# Editing a nanobody against a DUF721 protein

The target was a DUF721 domain-containing protein from Burkholderiales.

Target sequence: MSPARSLSRTYSLEQAAGEAPALAALMDRARRSRHLLEQVLHRIPPGLRPQVQAGPLDDTQWCLLVSNPSAATKLRHLTPLLLQDLSQLDAQVTGIRIKIQSGGR

Starting nanobody: QVQLVESGGGLVQAGGTLKLSCAASGSISSFKSMAWYRQAPGKQRELVASILSDGYEFYADSVKGRFTISKDNAENTLYLRMNSLKPEDTAVYYCKATRRIGRGLVNYWGQGTQVTVSS

A model of the two together, with the target as the first chain:
Amino acid sequence: MSPARSLSRTYSLEQAAGEAPALAALMDRARRSRHLLEQVLHRIPPGLRPQVQAGPLDDTQWCLLVSNPSAATKLRHLTPLLLQDLSQLDAQVTGIRIKIQSGGR
Amino acid sequence: QVQLVESGGGLVQAGGTLKLSCAASGSISSFKSMAWYRQAPGKQRELVASILSDGYEFYADSVKGRFTISKDNAENTLYLRMNSLKPEDTAVYYCKATRRIGRGLVNYWGQGTQVTVSS
């Protein structure tokens, strides 16, 4: 089922203005999520790192995306150490959620 | 070793404004994060605001919209601008900085500066 008419980039000035704050907030959360991963990347074994991507950050709940169930299991065991570092950085992350997202590679 | 020295505290009436400074003895561009904490009499020390190395800012709910954290890498100084001060903001305010050394994180704390807000 193809999307309706297209991914047209034609917007009215009012539509573009109304969507800009929401898009800016989404991009800010995405940038923050990537930065958080960079801060704790040293805790993740090098072989696992290519399988881990920064995911959504919603308030204090941070999502990390992994490519397969084995990576999810390995990363889950590291979660307490990641949270300890994030607490020391005052990043206000109190939970990490891991989701499997195939094809992200 | 990094030393942090807070200044700018004092007595102010409710509704007033203060700007706290935290001067670091070394380059603050190397810190992963910096923060302001406060401790009121009989209470535990609590986070007020923090700023990560990418500039992302966090604020406690009780100060959102009233306080602004910022830093100046050239002056090696962290700031907290406090507007619309309330008596419940009365506390000793502490500067905290966090740096990665090896595989670990090390915290540095200042000595604190007193803020007193009268009604």
């Amino acid at each position: 089922m193809s999307p309706a008419r297209s991914l047209s980039r034609t917007y009215s000035l009012e539509q573009a203005a109304g969507e800009a704050p929401a898009l800016a907030a989404l991009m800010d959360r995405a940038r923050r999520s990537r930065h958080l991963l960079e801060q704790v990347l040293h805790r993740i074994p090098p072989g696992l790192r290519p399988q881990v991507q920064a995911g959504p950050l919603d308030d204090t709940q941070w999502c990390l995306l992994v490519s397969n169930p084995s990576a999810a299991t390995k990363l889950r065991h590291l979660t307490p150490l990641l949270l300890q570092d994030l607490s020391q950085l005052d990043a206000q992350v109190t939970g990490i959620r891991i989701k499997i997202q195939s094809g992200g590679r | 070793q990094v030393q942090l020295v807070e200044s700018g505290g004092g007595l102010v009436q409710a509704g007033g404004t203060l700007k706290l400074s935290c001067a670091a003895s070394g380059s603050i561009s190397s810190f992963k994060s910096m923060a302001w904490y406060r401790q009121a009499p009989g209470k535990q020390r609590e986070l007020v605001a923090s700023i990560l190395s990418d500039g992302y800012e966090f604020y406690a709910d009780s100060v959102k919209g009233r306080f602004t954290i910022s830093k100046d890498n050239a002056e090696n100084t962290l700031y907290l601008r406090m507007n619309s001060l309330k008596p419940e903001d009365t506390a000793v305010y502490y500067c905290k900085a966090t740096r990665r050394i090896g595989r670990g994180l090390v915290n540095y704390w200042g000595q604190g500066t007193q803020v007193t807000v009268s009604s």

Every structure and every effect on binding described here was computed, not measured.

## 1. K32R

With K32R in CDR1, predicted binding to the target improved. Lysine had hydrogen-bonded to target Q39 and rested against L89. Arginine kept these contacts, packed against Q39 and bonded to its backbone, probably helped by its broader array of hydrogen-bond donors. This variant became the template, the design on which edits were made until a better one replaced it.

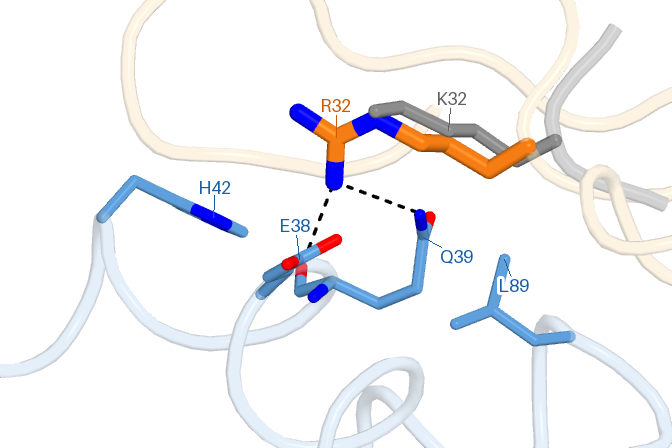
K32R is shown with the old side chain in gray, the new one in orange and target E38, Q39, H42 and L89 in blue. Here and below, any dashes link polar atoms that lie close in one sampled model; the text goes by what most predictions agree on, which may be fewer bonds.

## 2. Y56H

The CDR2 variant Y56H was predicted to bind far more loosely than the template. Tyrosine had packed against the target's R32 and hydrogen-bonded to it. The histidine variant could not be placed reliably, perhaps because its shorter side chain fell short of that arginine.

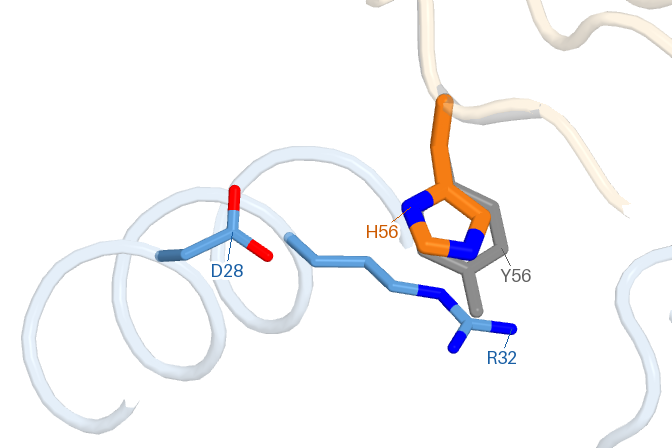
Y56H is overlaid on the template's pose beside target D28 and R32.

## 3. S50Y

In terms of predicted binding, S50Y in CDR2 made the nanobody inferior to the template. Serine's hydrogen bond to the backbone of target D90 gave way to simple packing. Binder R32 gained a bond to target H42, but it and binder S33 lost contacts with target L89, suggesting that the bulky ring disturbed the fit.

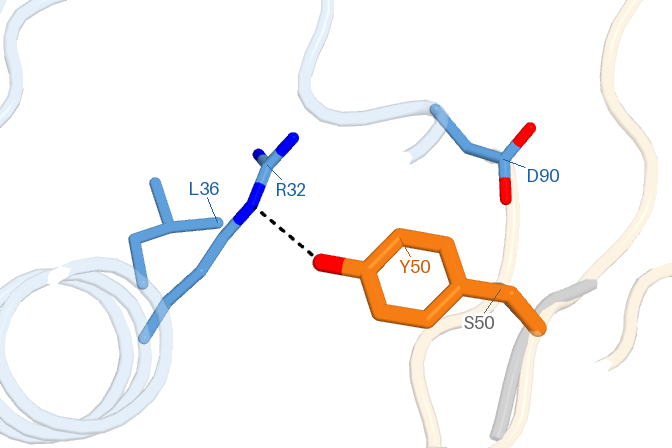
S50Y appears near target R32, L36 and D90, with the template overlaid on the new pose.

## 4. K96S

When it came to K96S in CDR3, computed binding became much worse. Lysine had formed a salt bridge with target D90 and a hydrogen bond to the Q88 backbone. Serine offers neither the charge nor the reach, which may explain why no dependable complex emerged.

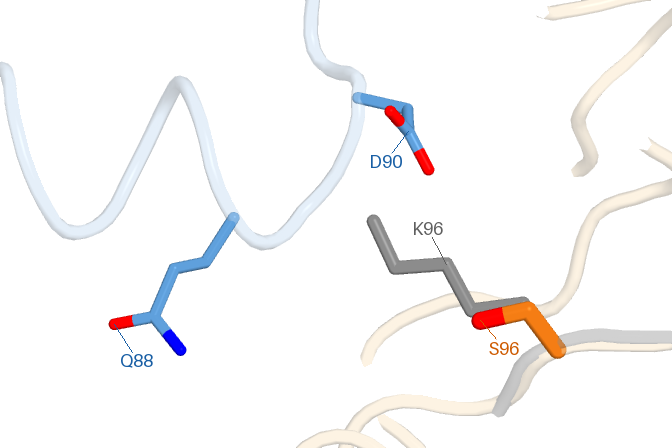
K96S is overlaid on the template's pose beside target Q88 and D90.

## 5. R100Q

The CDR3 variant R100Q was modelled as a far looser binder than the template. Arginine had lain against target H42, which glutamine only grazed. The hydrogen bond to target H35 also passed from binder S53 to D54, and binder R103 sat near the like-charged target R43. Lost packing and repulsion may both have contributed.

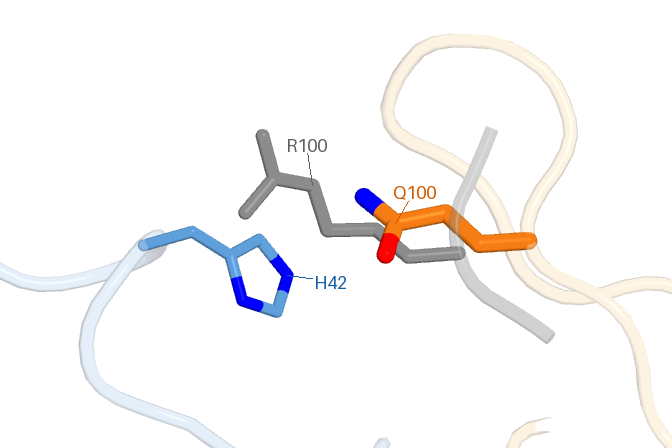
R100Q is shown beside target H42.

## 6. N107L

For binding the target, N107L in CDR3 was predicted to be far inferior to the template. Asparagine had only brushed target Q88, yet the leucine variant had no trustworthy placement. Losing so faint a contact does not explain the drop, although a hydrophobic group may suit this polar neighbor poorly.

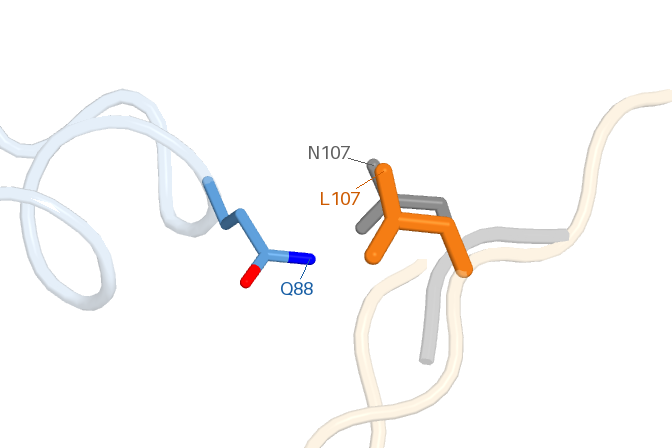
N107L is overlaid on the template's pose beside target Q88.

## 7. D54N

With D54N in CDR2, predicted binding worsened. Aspartate had packed against target H35, whereas asparagine hydrogen-bonded to H35 and E38. However, the nanobody shifted: its R32 lost contacts with target Q39 and L89, and its S53 lost a bond to target H35. These losses apparently outweighed the local gains.

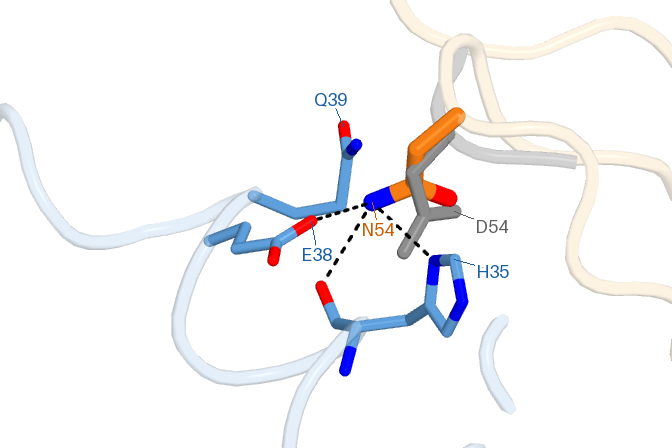
D54N appears near target H35, E38 and Q39, with the template overlaid on the new pose.

## 8. L105I

The CDR3 variant L105I was expected to bind far more weakly than the template. Leucine had nestled against target D85, Q88 and L89, with its backbone hydrogen-bonded to Q88. Isoleucine gave no reliable binding arrangement. Since the two are equal in size, shape probably mattered.

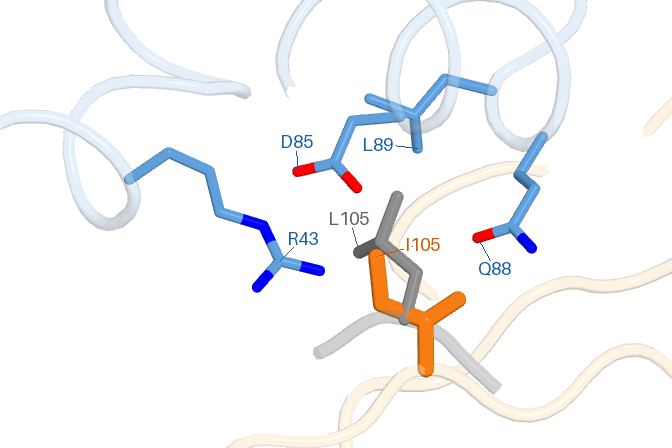
L105I is shown among target R43, D85, Q88 and L89.

## 9. A35M

In terms of computed binding, A35M in CDR1 left the nanobody far behind the template. Alanine had made only glancing contact with target D90, and with methionine the complex became uncertain. There may have been room for little more than a methyl group.

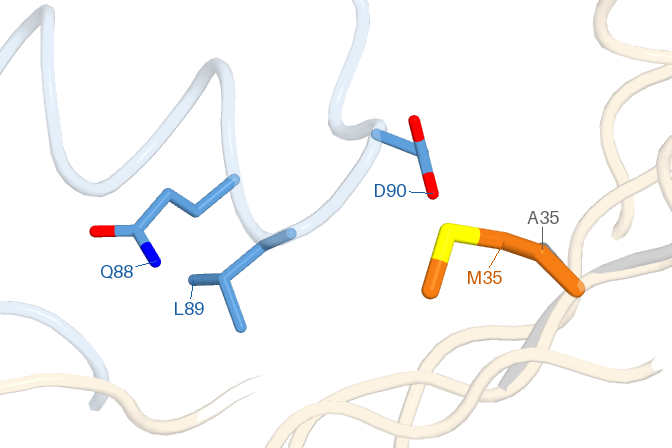
A35M is overlaid on the template's pose beside target Q88, L89 and D90.

## 10. L52K

When it came to L52K in CDR2, predicted binding fell sharply. Leucine had packed against target L89 and A91, both nonpolar. The lysine variant found no convincing position, plausibly because burying a charge against such residues is costly.

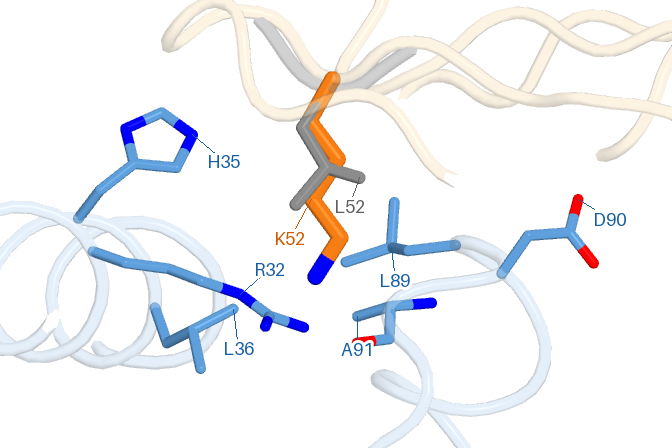
L52K is overlaid on the template's pose near target H35, L36, L89 and A91.

## 11. L105D

The CDR3 variant L105D was computed to bind far more loosely than the template. Leucine's packing against target D85, Q88 and L89 gave way to an unresolved interface. Aspartate presumably removed nonpolar surface and repelled D85, although the isoleucine result suggested that even a change of shape was costly.

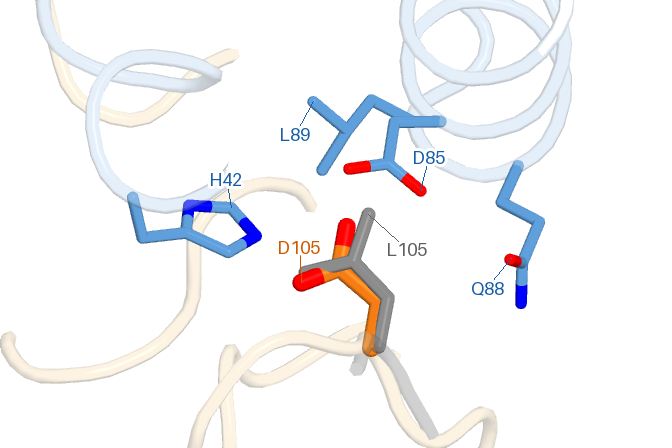
L105D is overlaid on the template's pose near target D85, Q88 and L89.

## 12. K96Y

In predicted binding, K96Y in CDR3 made the nanobody far inferior to the template. No credible complex was obtained. Tyrosine is long and can donate a hydrogen bond, but it is neutral and, like serine, could not replace lysine's salt bridge to target D90.

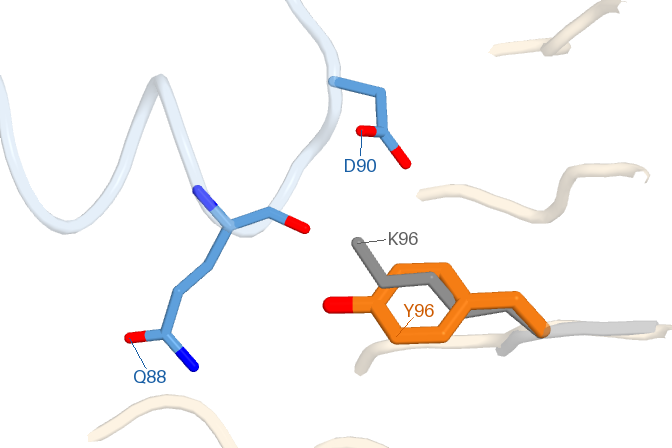
K96Y is overlaid on the template's pose beside target Q88 and D90.

## 13. R32W

With R32W in CDR1, modelled binding became much worse. The binder's arginine had hydrogen-bonded to both the side chain and backbone of target Q39. Tryptophan left the binding geometry in doubt, probably because its rigid ring could not reach these partners as a flexible, basic side chain could.

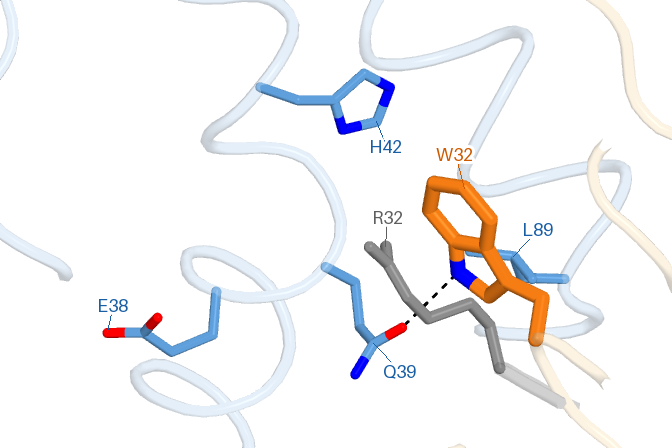
R32W is shown among target E38, Q39, H42 and L89.

## 14. R100H

The CDR3 variant R100H was predicted to bind more loosely than the template. Like arginine, histidine packed against target H42, perhaps explaining why it cost less than glutamine. Binder N107 gained a hydrogen bond to target Q88, but binder R32 and S53 lost bonds to target Q39 and H35, respectively, and binder D54 lay near the like-charged target E38.

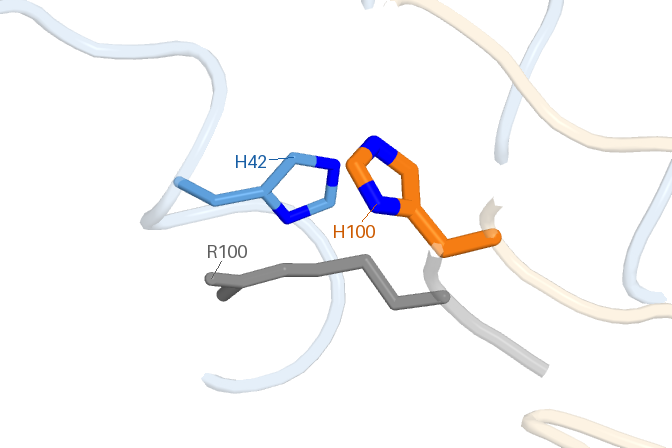
R100H is shown beside target H42.

## 15. A35H

For binding the target, A35H in CDR1 was predicted to be far inferior to the template. Alanine had scarcely met target D90, and the histidine variant could not be positioned with confidence. Together with the methionine result, this pointed to a limit on size.

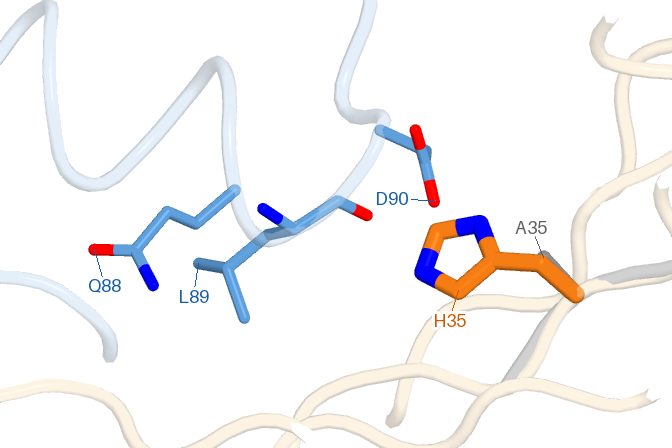
A35H is overlaid on the template's pose beside target Q88, L89 and D90.

## 16. N107S

When it came to N107S in CDR3, predicted binding improved. Serine hydrogen-bonded to target Q88, which asparagine had only brushed, and binder T98 gained packing there too. Binder R32 traded its bond to the target Q39 side chain and its L89 packing for a bond to H42. A small polar group seemed to fit better than asparagine or leucine, and this variant became the template.

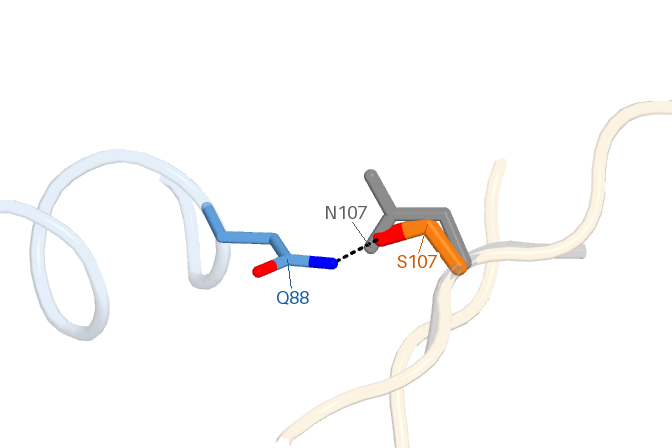
N107S is shown beside target Q88.

## 17. T98N

The CDR3 variant T98N was expected to bind more weakly than the new template. Asparagine kept threonine's packing on target Q88 and the bond to its backbone, but lost contact with L89. Threonine's methyl group may have suited that leucine, although contacts also rearranged around target Q39 and H42.

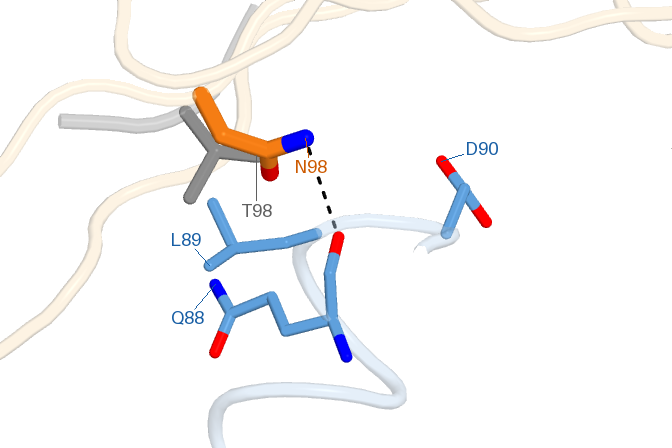
T98N is shown beside target Q88, L89 and D90.

## 18. K96L

In terms of modelled binding, K96L in CDR3 left the nanobody far behind the template. Its placement was unreliable, and leucine could supply neither lysine's salt bridge to target D90 nor its bond to the Q88 backbone. Small, aromatic and aliphatic replacements had all fared alike, implicating the lost ammonium group.

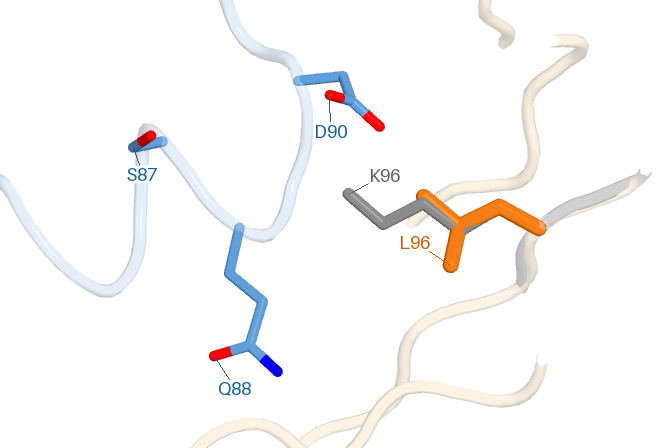
K96L is overlaid on the template's pose beside target S87, Q88 and D90.

## 19. V106A

With V106A in CDR3, predicted binding stayed about where it was. Valine and alanine both merely grazed target Q88, suggesting a peripheral position. A salt bridge between binder D54 and target R31 disappeared at no evident cost. The edit was not carried forward.

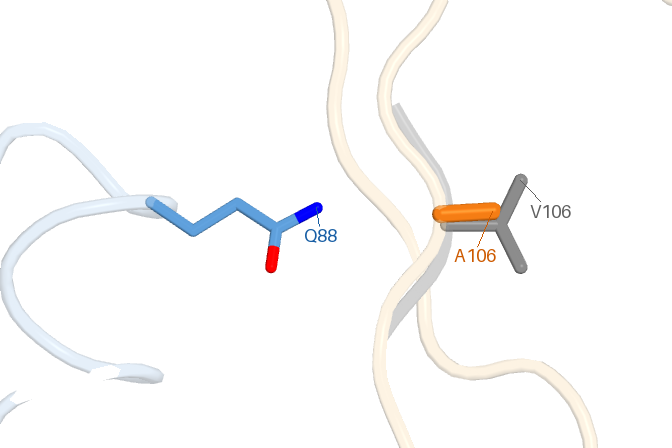
V106A is shown beside target Q88.

## The resulting design

The best design was K32R+N107S, which had a confidently modelled interface and was predicted to bind far better than the starting nanobody.

Final sequence: QVQLVESGGGLVQAGGTLKLSCAASGSISSFRSMAWYRQAPGKQRELVASILSDGYEFYADSVKGRFTISKDNAENTLYLRMNSLKPEDTAVYYCKATRRIGRGLVSYWGQGTQVTVSS

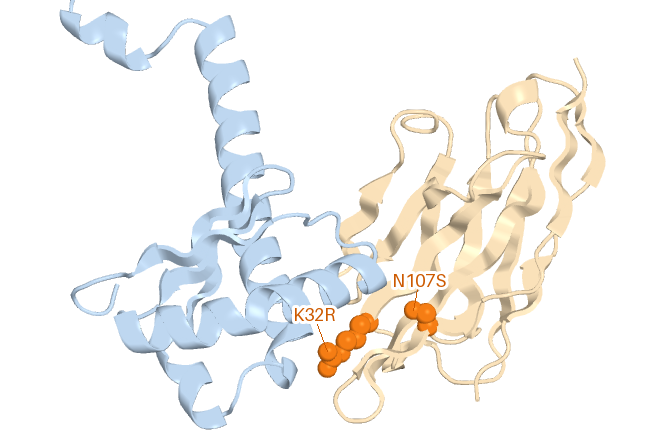
The final complex is shown with the target in pale blue, the binder in pale orange and the K32R+N107S side chains as orange spheres.

## What this target wants from a binder

The predictions favored a close fit around target Q88, L89 and D90, where a helix runs into a loop. On the binder, this meant lysine at 96 to pair with the aspartate, threonine at 98 and leucine at 105 for packing, and a small polar serine at 107. Binder S33, Y37 and S50 added hydrogen bonds to the same stretch.

Along the helix spanning target R31 to R43, the models preferred arginine at binder position 32 for target Q39 and H42, arginine at 100 to lie against H42, and tyrosine at 56 for the target's R32.

They disfavored bulk at binder positions 35 and 50, lysine in place of the nonpolar L52, a neutral residue at 96, tryptophan at 32 and leucine at 107. Even the conservative L105I and D54N lowered predicted binding, so neither chemical similarity nor a new hydrogen bond ensured a better fit.